A glutamine near the start of a helix marks this site on the target, a DUF930 domain-containing protein from Hyphomicrobiales. Both polar and nonpolar side chains of a 92-residue helical minibinder gather around it, while the binder's second helix runs across a neighboring leucine-rich surface. All structures and binding effects described here are predicted by computer, not measured in a laboratory.

Target sequence: MVAPTVMLSQKALADPRSRQARTSLATLDGSERMVQLCNLEALEQIHAWNAGFDPELVVPYATRNETVSAATVTAEGAAFRSHDAWYGLSFECRLGGGGRQVVAFRFHVGDAIPPARWADLGLPSGPGLD

Starting binder, the first working design: SEEERRRLRERLDEKEEIFFDVRESLRRGAEFSRFDLEFIRNLFAAYLRVVEDFDPPNPLRDRALSGFLVFSSAEDLIAFIIDFIREWRREQ

The two are predicted to dock like this:
């Protein structure tokens, strides 16, 4: 697991240019807000960890459903999309501020998921060239 | 169950309200960051997950899942999302 010490979603959400995400997250139900915050943290952390990835979407439920507790989102079977491909992802995400900010994040980037598996995992395939 | 369907409806309604608010913000000329687009994409994926739970199987949802990642502008993405919501609701 990679365990960065700086949380990136807080900085991105504080940016005046990210007003839409900030205001929309504030209106979400607490459980959903926590999951969406953790998904956003994952996108930012993966790119910061390896600039060869340019993640555009995280689904926390590809091979297993995520679990949400009072202060933690755990995704053991997540996936992310980068450069028209899907990759395995697991993360543990801890929230503070009553579920309103990410305060700790750990993750593992897995292997590329074979395209033959995307449909049965419910992963968006993108443009219909296939 | 009827209670489960009502709960799923509430989750759908919550996200739909956000998408309509996003459209209104765009109409007023609001600028959207890359981070805003990431959020909208993640939220629409979650919305489509709830649609599948609410109304399986759903060919309209399957097509949206295949197509929504092509859009790189907020305007095009939100227009696609709103068109999906309107079409799906019409079939309900």
């Amino acid at each position: 697991m990679v365990a960065p010490t700086v949380m990136l979603s807080q900085k991105a959400l504080a940016d005046p240019r990210s007003r839409q995400a900030r205001t929309s997250l504030a209106t979400l139900d607490g459980s959903e807000r926590m999951v969406q915050l953790c998904n956003l943290e994952a996108l930012e952390q993966i790119h910061a960890w390896n600039a060869g990835f340019d993640p555009e979407l995280v689904v926390p439920y590809a091979t297993r459903n995520e679990t949400v507790s009072a202060a933690t989102v755990t995704a053991e079977g997540a996936a992310f999309r980068s450069h028209d491909a899907w990759y395995g992802l697991s993360f543990e995400c801890r929230l503070g501020g009553g579920g309103r900010q990410v305060v700790a994040f750990r993750f593992h980037v897995g292997d590329a998921i074979p395209p033959a598996r995307w449909a049965d995992l419910g992963l968006p395939s993108g443009p219909g060239l296939d | 169950s009827e209670e489960e369907r009502r709960r799923l409806r509430e989750r759908l309604d919550e996200k739909e309200e956000i998408f309509f608010d996003v459209r209104e913000s765009l109409r007023r000329g609001a600028e959207f960051s890359r981070f805003d687009l990431e959020f909208i994409r993640n939220l629409f994926a979650a919305y489509l997950r709830v649609v599948e739970d609410f109304d399986p199987p759903n060919p309209l949802r399957d097509r949206a899942l295949s197509g929504f990642l092509v859009f790189s502008s907020a305007e095009d993405l939100i227009a696609f999302i709103i068109d999906f919501i309107r079409e799906w609701r019409r079939e309900q």

## Mutant 1: R34T, L43I

Binder Arg34 forms a salt bridge with target Asp54, and binder Leu43 rests against target Leu28 and Gln36. Do R34T and L43I make the binder bind better?

No, it is predicted to bind far worse. Thr34 finds no lasting partner, Ile43 keeps only Gln36, and binder Phe39 also loses Leu28. Both the missing charge pair and looser packing may contribute.

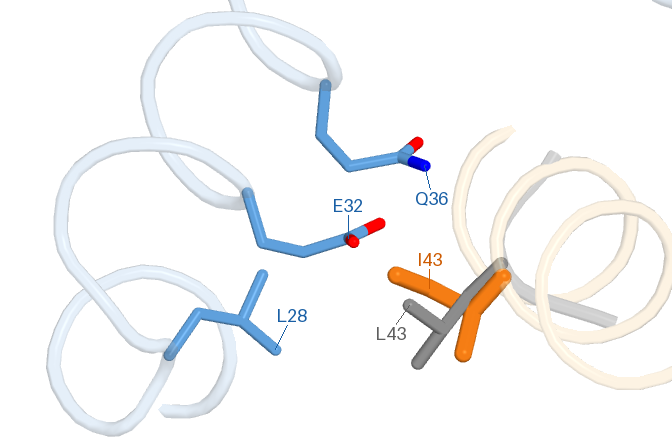
L43I, with the old side chain gray, the new one orange, and target Leu28, Glu32 and Gln36 blue. Dashes in these pictures mark polar contacts in a single prediction; only those that persist from model to model count as bonds in the text.

## Mutant 2: E31D, F32W, L43N, R49W

Binder Glu31 has no steady partner, while Phe32 touches target Gln20, Leu43 target Leu28 and Gln36, and Arg49 target Tyr61 and Asn65. Do E31D, F32W, L43N and R49W hurt or help?

They hurt predicted binding badly. The binder cannot be placed reliably, so contacts offer no explanation, though polar Asn43 could be a poor neighbor for target Leu28.

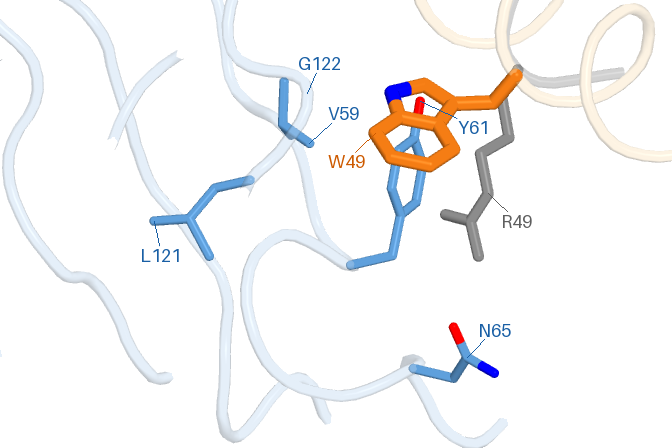
R49W, with target Val59, Tyr61 and Asn65.

## Mutant 3: K15F, E38N, F39L, R49Y

Binder Lys15 pairs with target Glu32, Glu38 touches target Leu43 near Glu44, Phe39 covers target Ala21, Ser24, Leu25, Leu28 and Leu40, and Arg49 meets target Tyr61 and Asn65. How do K15F, E38N, F39L and R49Y alter the interaction?

They leave the modelled interaction about the same and are not kept. Phe15 gives up the salt bridge, though binder Arg11 gains one with Glu32. Asn38 sheds a like-charge pairing and reaches target Glu56, Leu39 loses Ser24 and Leu28, and Tyr49 keeps arginine's partners. Gains and losses may cancel.

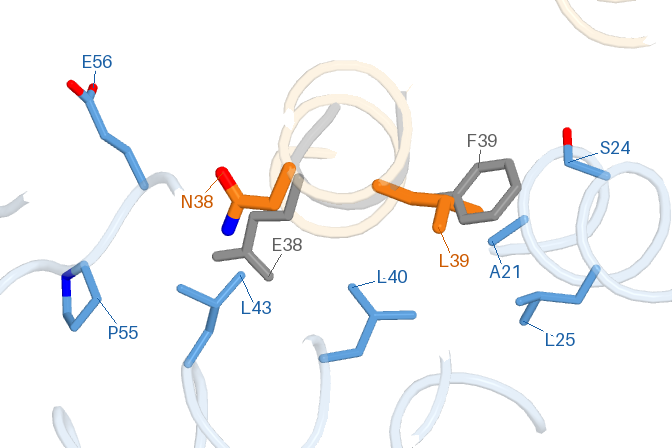
F39L and E38N, with target Ala21, Leu25, Leu40, Leu43 and Glu56.

## Mutant 4: N42Q, L65N

Binder Asn42 hydrogen-bonds to the backbone of target Val58, and binder Leu65 lies against target Gly122 and Pro124. Do N42Q and L65N leave binding better or worse?

Better, in the prediction, and this becomes the working design. Gln42 keeps the hydrogen bond and adds packing against target Asn39, Leu43 and Leu57, while binder Asn65 only grazes the target. Binder Ala45 and Phe68 also gain Leu57. Glutamine's extra reach is a plausible cause, though neither substitution is tested alone.

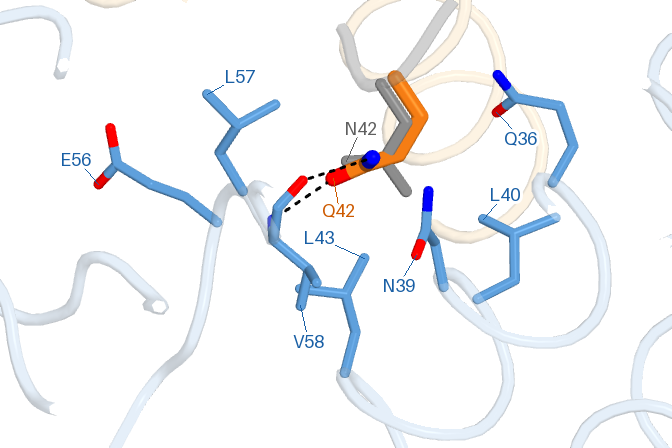
N42Q, with target Asn39, Leu43, Leu57 and Val58.

## Mutant 5: D21R, S25A, F35M, I40V

Binder Asp21 and Ile40 lack steady partners, Ser25 hydrogen-bonds to target Gln20, and Phe35 touches target Ser9, Ala12, Leu13, Ala21, Leu40 and Glu44. Is binding lost with D21R, S25A, F35M and I40V?

No, predicted binding is gained, and all four join the working design. Arg21 hydrogen-bonds to target Thr27, and Met35 settles against target Leu13, Ser18, Leu40 and Glu44. Ala25 merely brushes Gln20, and Val40 has no lasting contact. The new bond and methionine's flexibility may both help.

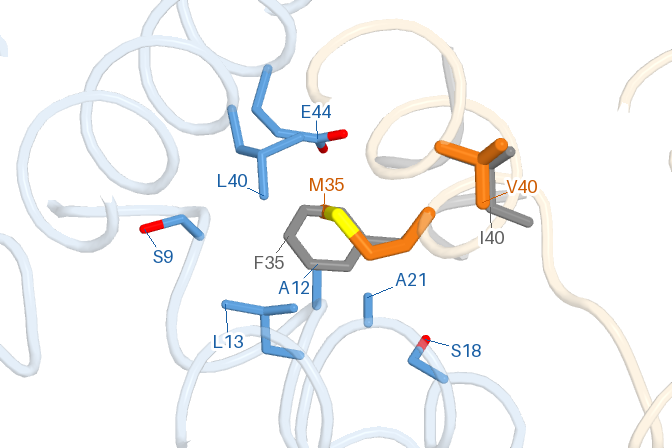
F35M and I40V, with target Leu13, Ser18, Leu40 and Glu44.

## Mutant 6: D36H, A46Q

Binder Asp36 hydrogen-bonds to the backbone of target Gln20 and Ala21, and binder Ala46 skims target Glu32 and Gln36. Do D36H and A46Q improve binding?

No, computed binding is far worse, with no dependable pose. Aspartate suits the exposed backbone NH groups at the start of a helix, which histidine may cap poorly. Gln46 could also crowd the interface.

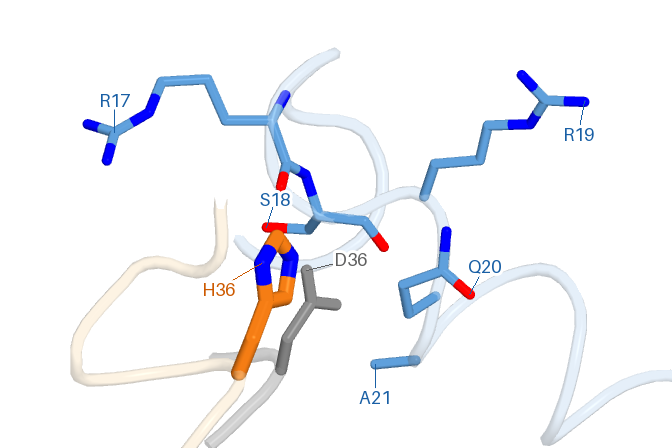
D36H laid onto the earlier pose, with target Ser18, Gln20 and Ala21.

## Mutant 7: E31D, R49D

Binder Glu31 grazes target Arg17 and Gln20. Binder Arg49 lies against target Tyr61, hydrogen-bonds to target Asn65 and now pairs with target Glu66. Do E31D and R49D help or hurt?

They hurt greatly in the model. Asp31 touches Arg17, but Asp49 holds nothing, the pose shifts, and binder Glu14 loses target Leu28 and Asp29. A short acid at 49 probably cannot reach Tyr61 and may repel Glu66.

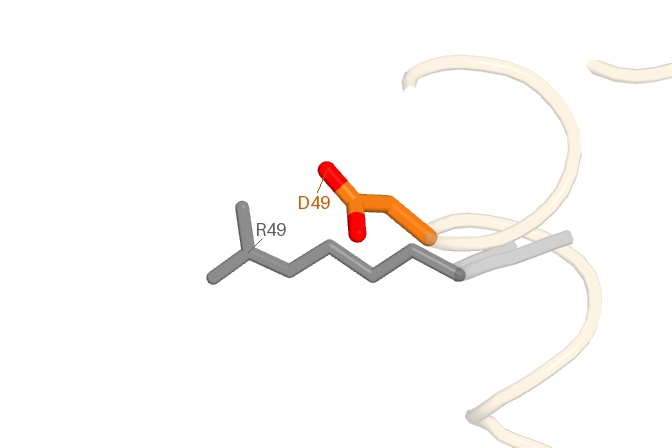
R49D, with the old binder laid onto the new pose and no target residue close enough to draw.

## Mutant 8: A45L, G67Q

Binder Ala45 touches target Leu57, while binder Gly67 has no steady partner. How do A45L and G67Q change the interaction?

The predicted interaction is essentially unaltered, so the working design stands. Leu45 adds target Val59, Gln67 finds no partner, and binder Arg21 loses its bond to target Thr27. Position 45 seems to have room for a larger group.

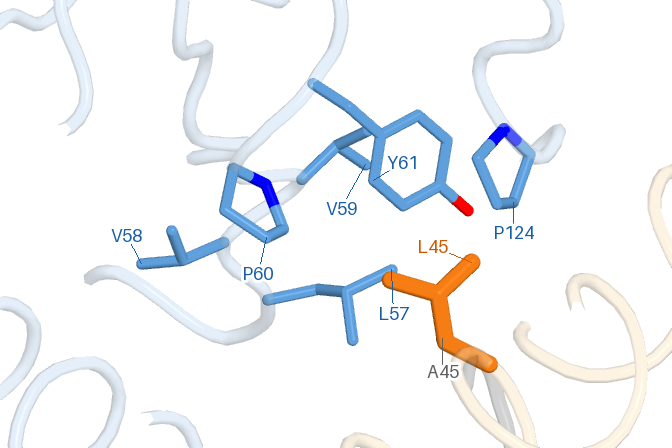
A45L, with target Leu57 and Val59.

## Mutant 9: E14H, E31W, S33W, D36Y

Binder Glu14 contacts target Leu28 and Asp29, and binder Glu31 brushes target Arg17 and Gln20. Binder Ser33 and Asp36 hydrogen-bond along the target from Arg17 to Ala21. Is binding better or worse with E14H, E31W, S33W and D36Y?

Much worse, by prediction, and no trustworthy pose emerges. Bulky rings at 33 and 36 likely disrupt a close network built from small polar groups.

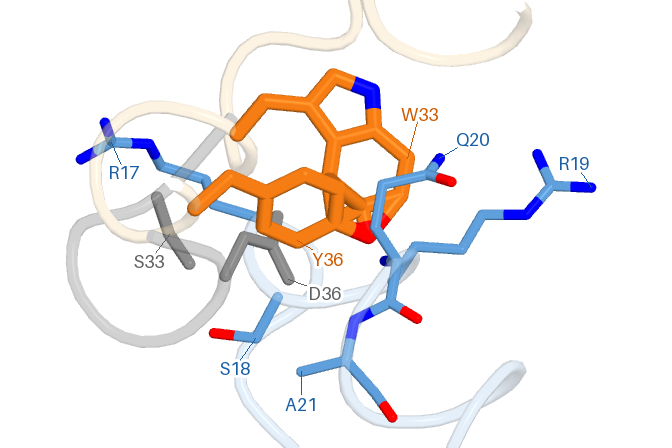
D36Y and S33W laid onto the earlier pose, with target Arg17 through Ala21.

## Mutant 10: E14K, R21Y, A30V, D36E

Binder Glu14 bonds to the target backbone at Asp29, as Asp36 does at Gln20 and Ala21. Binder Arg21 bonds to target Thr27, and Ala30 skims target Gln20. Is binding lost with E14K, R21Y, A30V and D36E?

Yes, predicted binding declines steeply, leaving the pose uncertain. Glu36 keeps the charge, so length may matter there, although the other substitutions could also explain the loss.

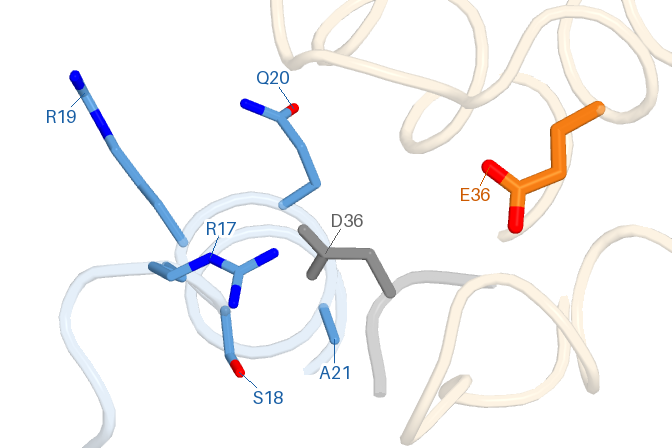
D36E laid onto the earlier pose, with target Ser18, Gln20 and Ala21.

## Mutant 11: R28A, R90A

Neither Arg28 nor Arg90 of the binder touches the target steadily. Do R28A and R90A strengthen binding?

No, computed binding stays about the same, and they are not kept. Binder Glu31 gains contact with target Arg17, but the alanines remain unengaged, which probably explains the indifference.

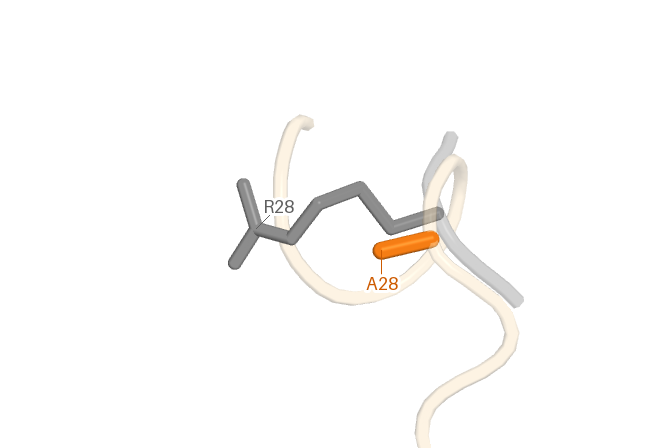
R28A, with no target residue near enough to draw.

## Mutant 12: F32E, L69F

Binder Phe32 leans on target Gln20, and binder Leu69 on target Leu57 and Pro124. Do F32E and L69F hurt or help?

They hurt modelled binding severely. With no reliable pose, the cause is open: Glu32 removes an aromatic surface, and Phe69 may be too bulky.

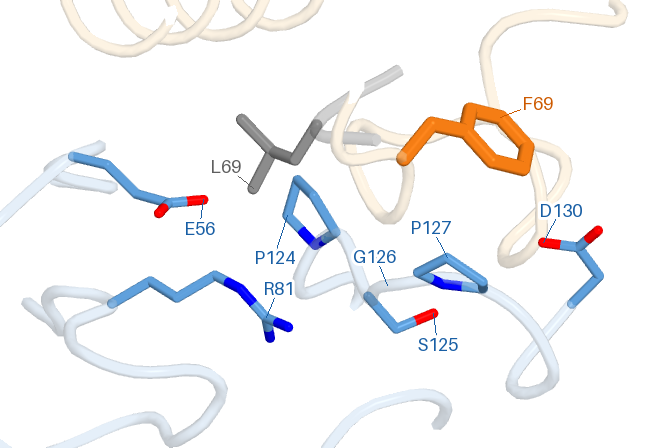
L69F laid onto the earlier pose, with target Glu56, Arg81 and Pro124.

## Mutant 13: F39W, L69Y

Binder Phe39 sits among target Ala21, Ser24, Leu25, Leu28 and Leu40, while binder Leu69 meets target Leu57 and Pro124. How do F39W and L69Y affect the interaction?

The predicted interaction is greatly diminished. Trp39 bonds to Ser24 but trades Leu40 for target Gln36, and Tyr69 bonds to the Pro124 backbone but leaves Leu57. Binder Glu14 also loses target Leu28 and Asp29. New hydrogen bonds apparently cannot repay the disturbed packing.

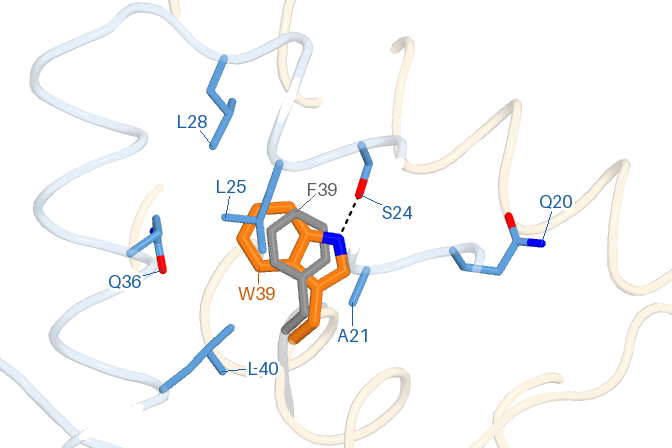
F39W, with target Ser24, Leu25, Leu28, Gln36 and Leu40.

## Mutant 14: S66R, V70R

Binder Ser66 hydrogen-bonds to target Asp130, and binder Val70 rests on target Pro127. Do S66R and V70R leave binding better or worse?

Neither; predicted binding looks about equal, and the working design stays. Both arginines only skim the target's tail, and binder Phe68 loses target Leu57. The original tail contacts probably contribute little.

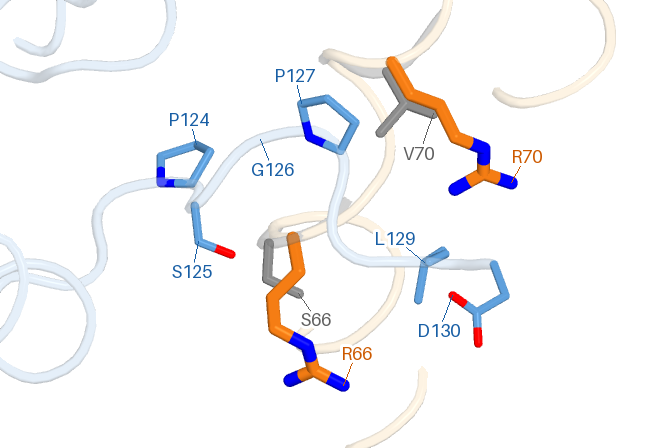
S66R and V70R, with target Ser125, Gly126, Pro127 and Asp130.

## Mutant 15: R11F, R41Q, Q42E, A45G

Binder Arg11 grazes target Glu32, and Arg41 target Glu56 and Leu57. Binder Gln42 touches target Asn39 and bonds to the Val58 backbone, and both it and Ala45 meet Leu57. Is binding lost with R11F, R41Q, Q42E and A45G?

Yes, computed binding falls sharply, and the binder has no convincing placement. Charged Glu42 cannot donate a hydrogen bond as glutamine's amide can, and Gly45 may weaken the helix, but neither effect is isolated.

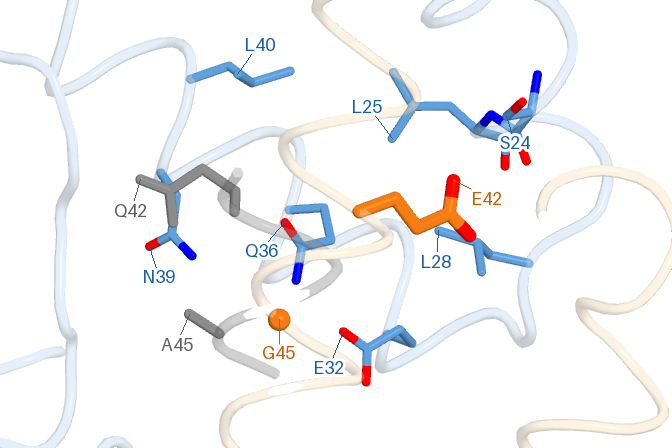
Q42E and A45G laid onto the earlier pose, with target Gln36, Asn39 and Leu40.

## Mutant 16: M35D, L69M

Binder Met35 nestles against target Leu13, Ser18, Leu40 and Glu44, and binder Leu69 against target Leu57 and Pro124. Do M35D and L69M make the binder bind better?

No, it is expected to bind far worse, and its pose is unresolved. Asp35 would put a negative charge beside leucines and Glu44, a likely penalty, though Met69 may share the blame.

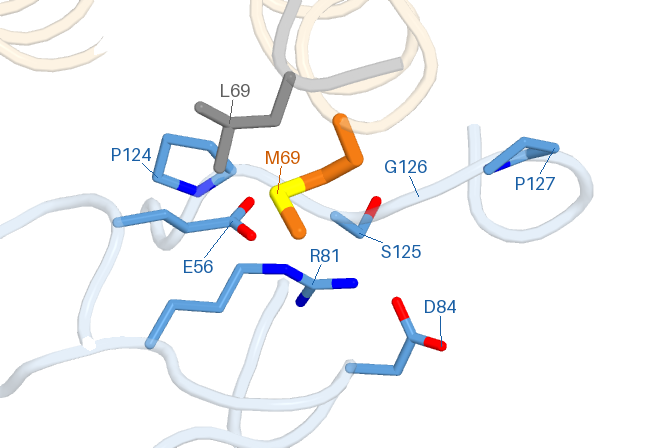
L69M laid onto the earlier pose, with target Glu56, Arg81 and Pro124.

## What the predictions favor

The best predicted design is mutant 5, which carries D21R, S25A, F35M, I40V, N42Q and L65N and has a confidently modelled interface.

Final sequence: SEEERRRLRERLDEKEEIFFRVREALRRGAEFSRMDLEFVRQLFAAYLRVVEDFDPPNPLRDRANSGFLVFSSAEDLIAFIIDFIREWRREQ

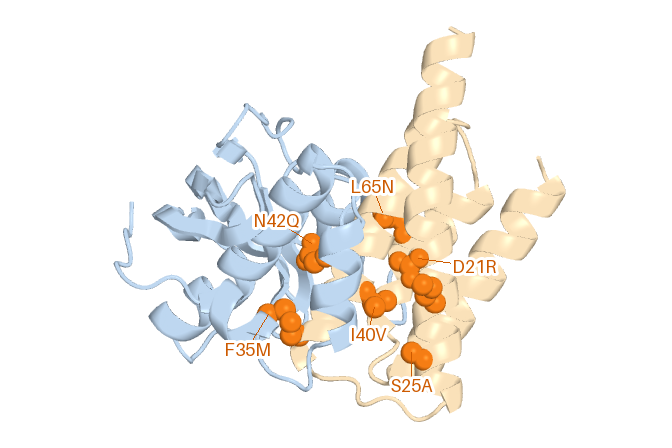
The final complex, with the target pale blue, the binder pale orange, and side chains that differ from the start as orange spheres.

The predictions favor an interface carried by the binder's second helix, although substitutions always come in groups, so each position's role is inferred. Nonpolar side chains suit the target's leucines: methionine or phenylalanine at binder position 35, phenylalanine or perhaps leucine at 39, and leucine at 43 and, on the third helix, 69.

Around that core, they favor polar groups of fitting length: binder Ser33 and Asp36 for the backbone around target Gln20, and Gln42 for that of target Val58. Binder Arg21, Arg34 and Arg49 suit target Thr27, Asp54 and Glu66, with tyrosine apparently tolerated at 49. The predictions argue against larger residues at 33 or 36, acids at 35, 42 or 49, tryptophan at 39, and replacing the leucine at 43 or 69.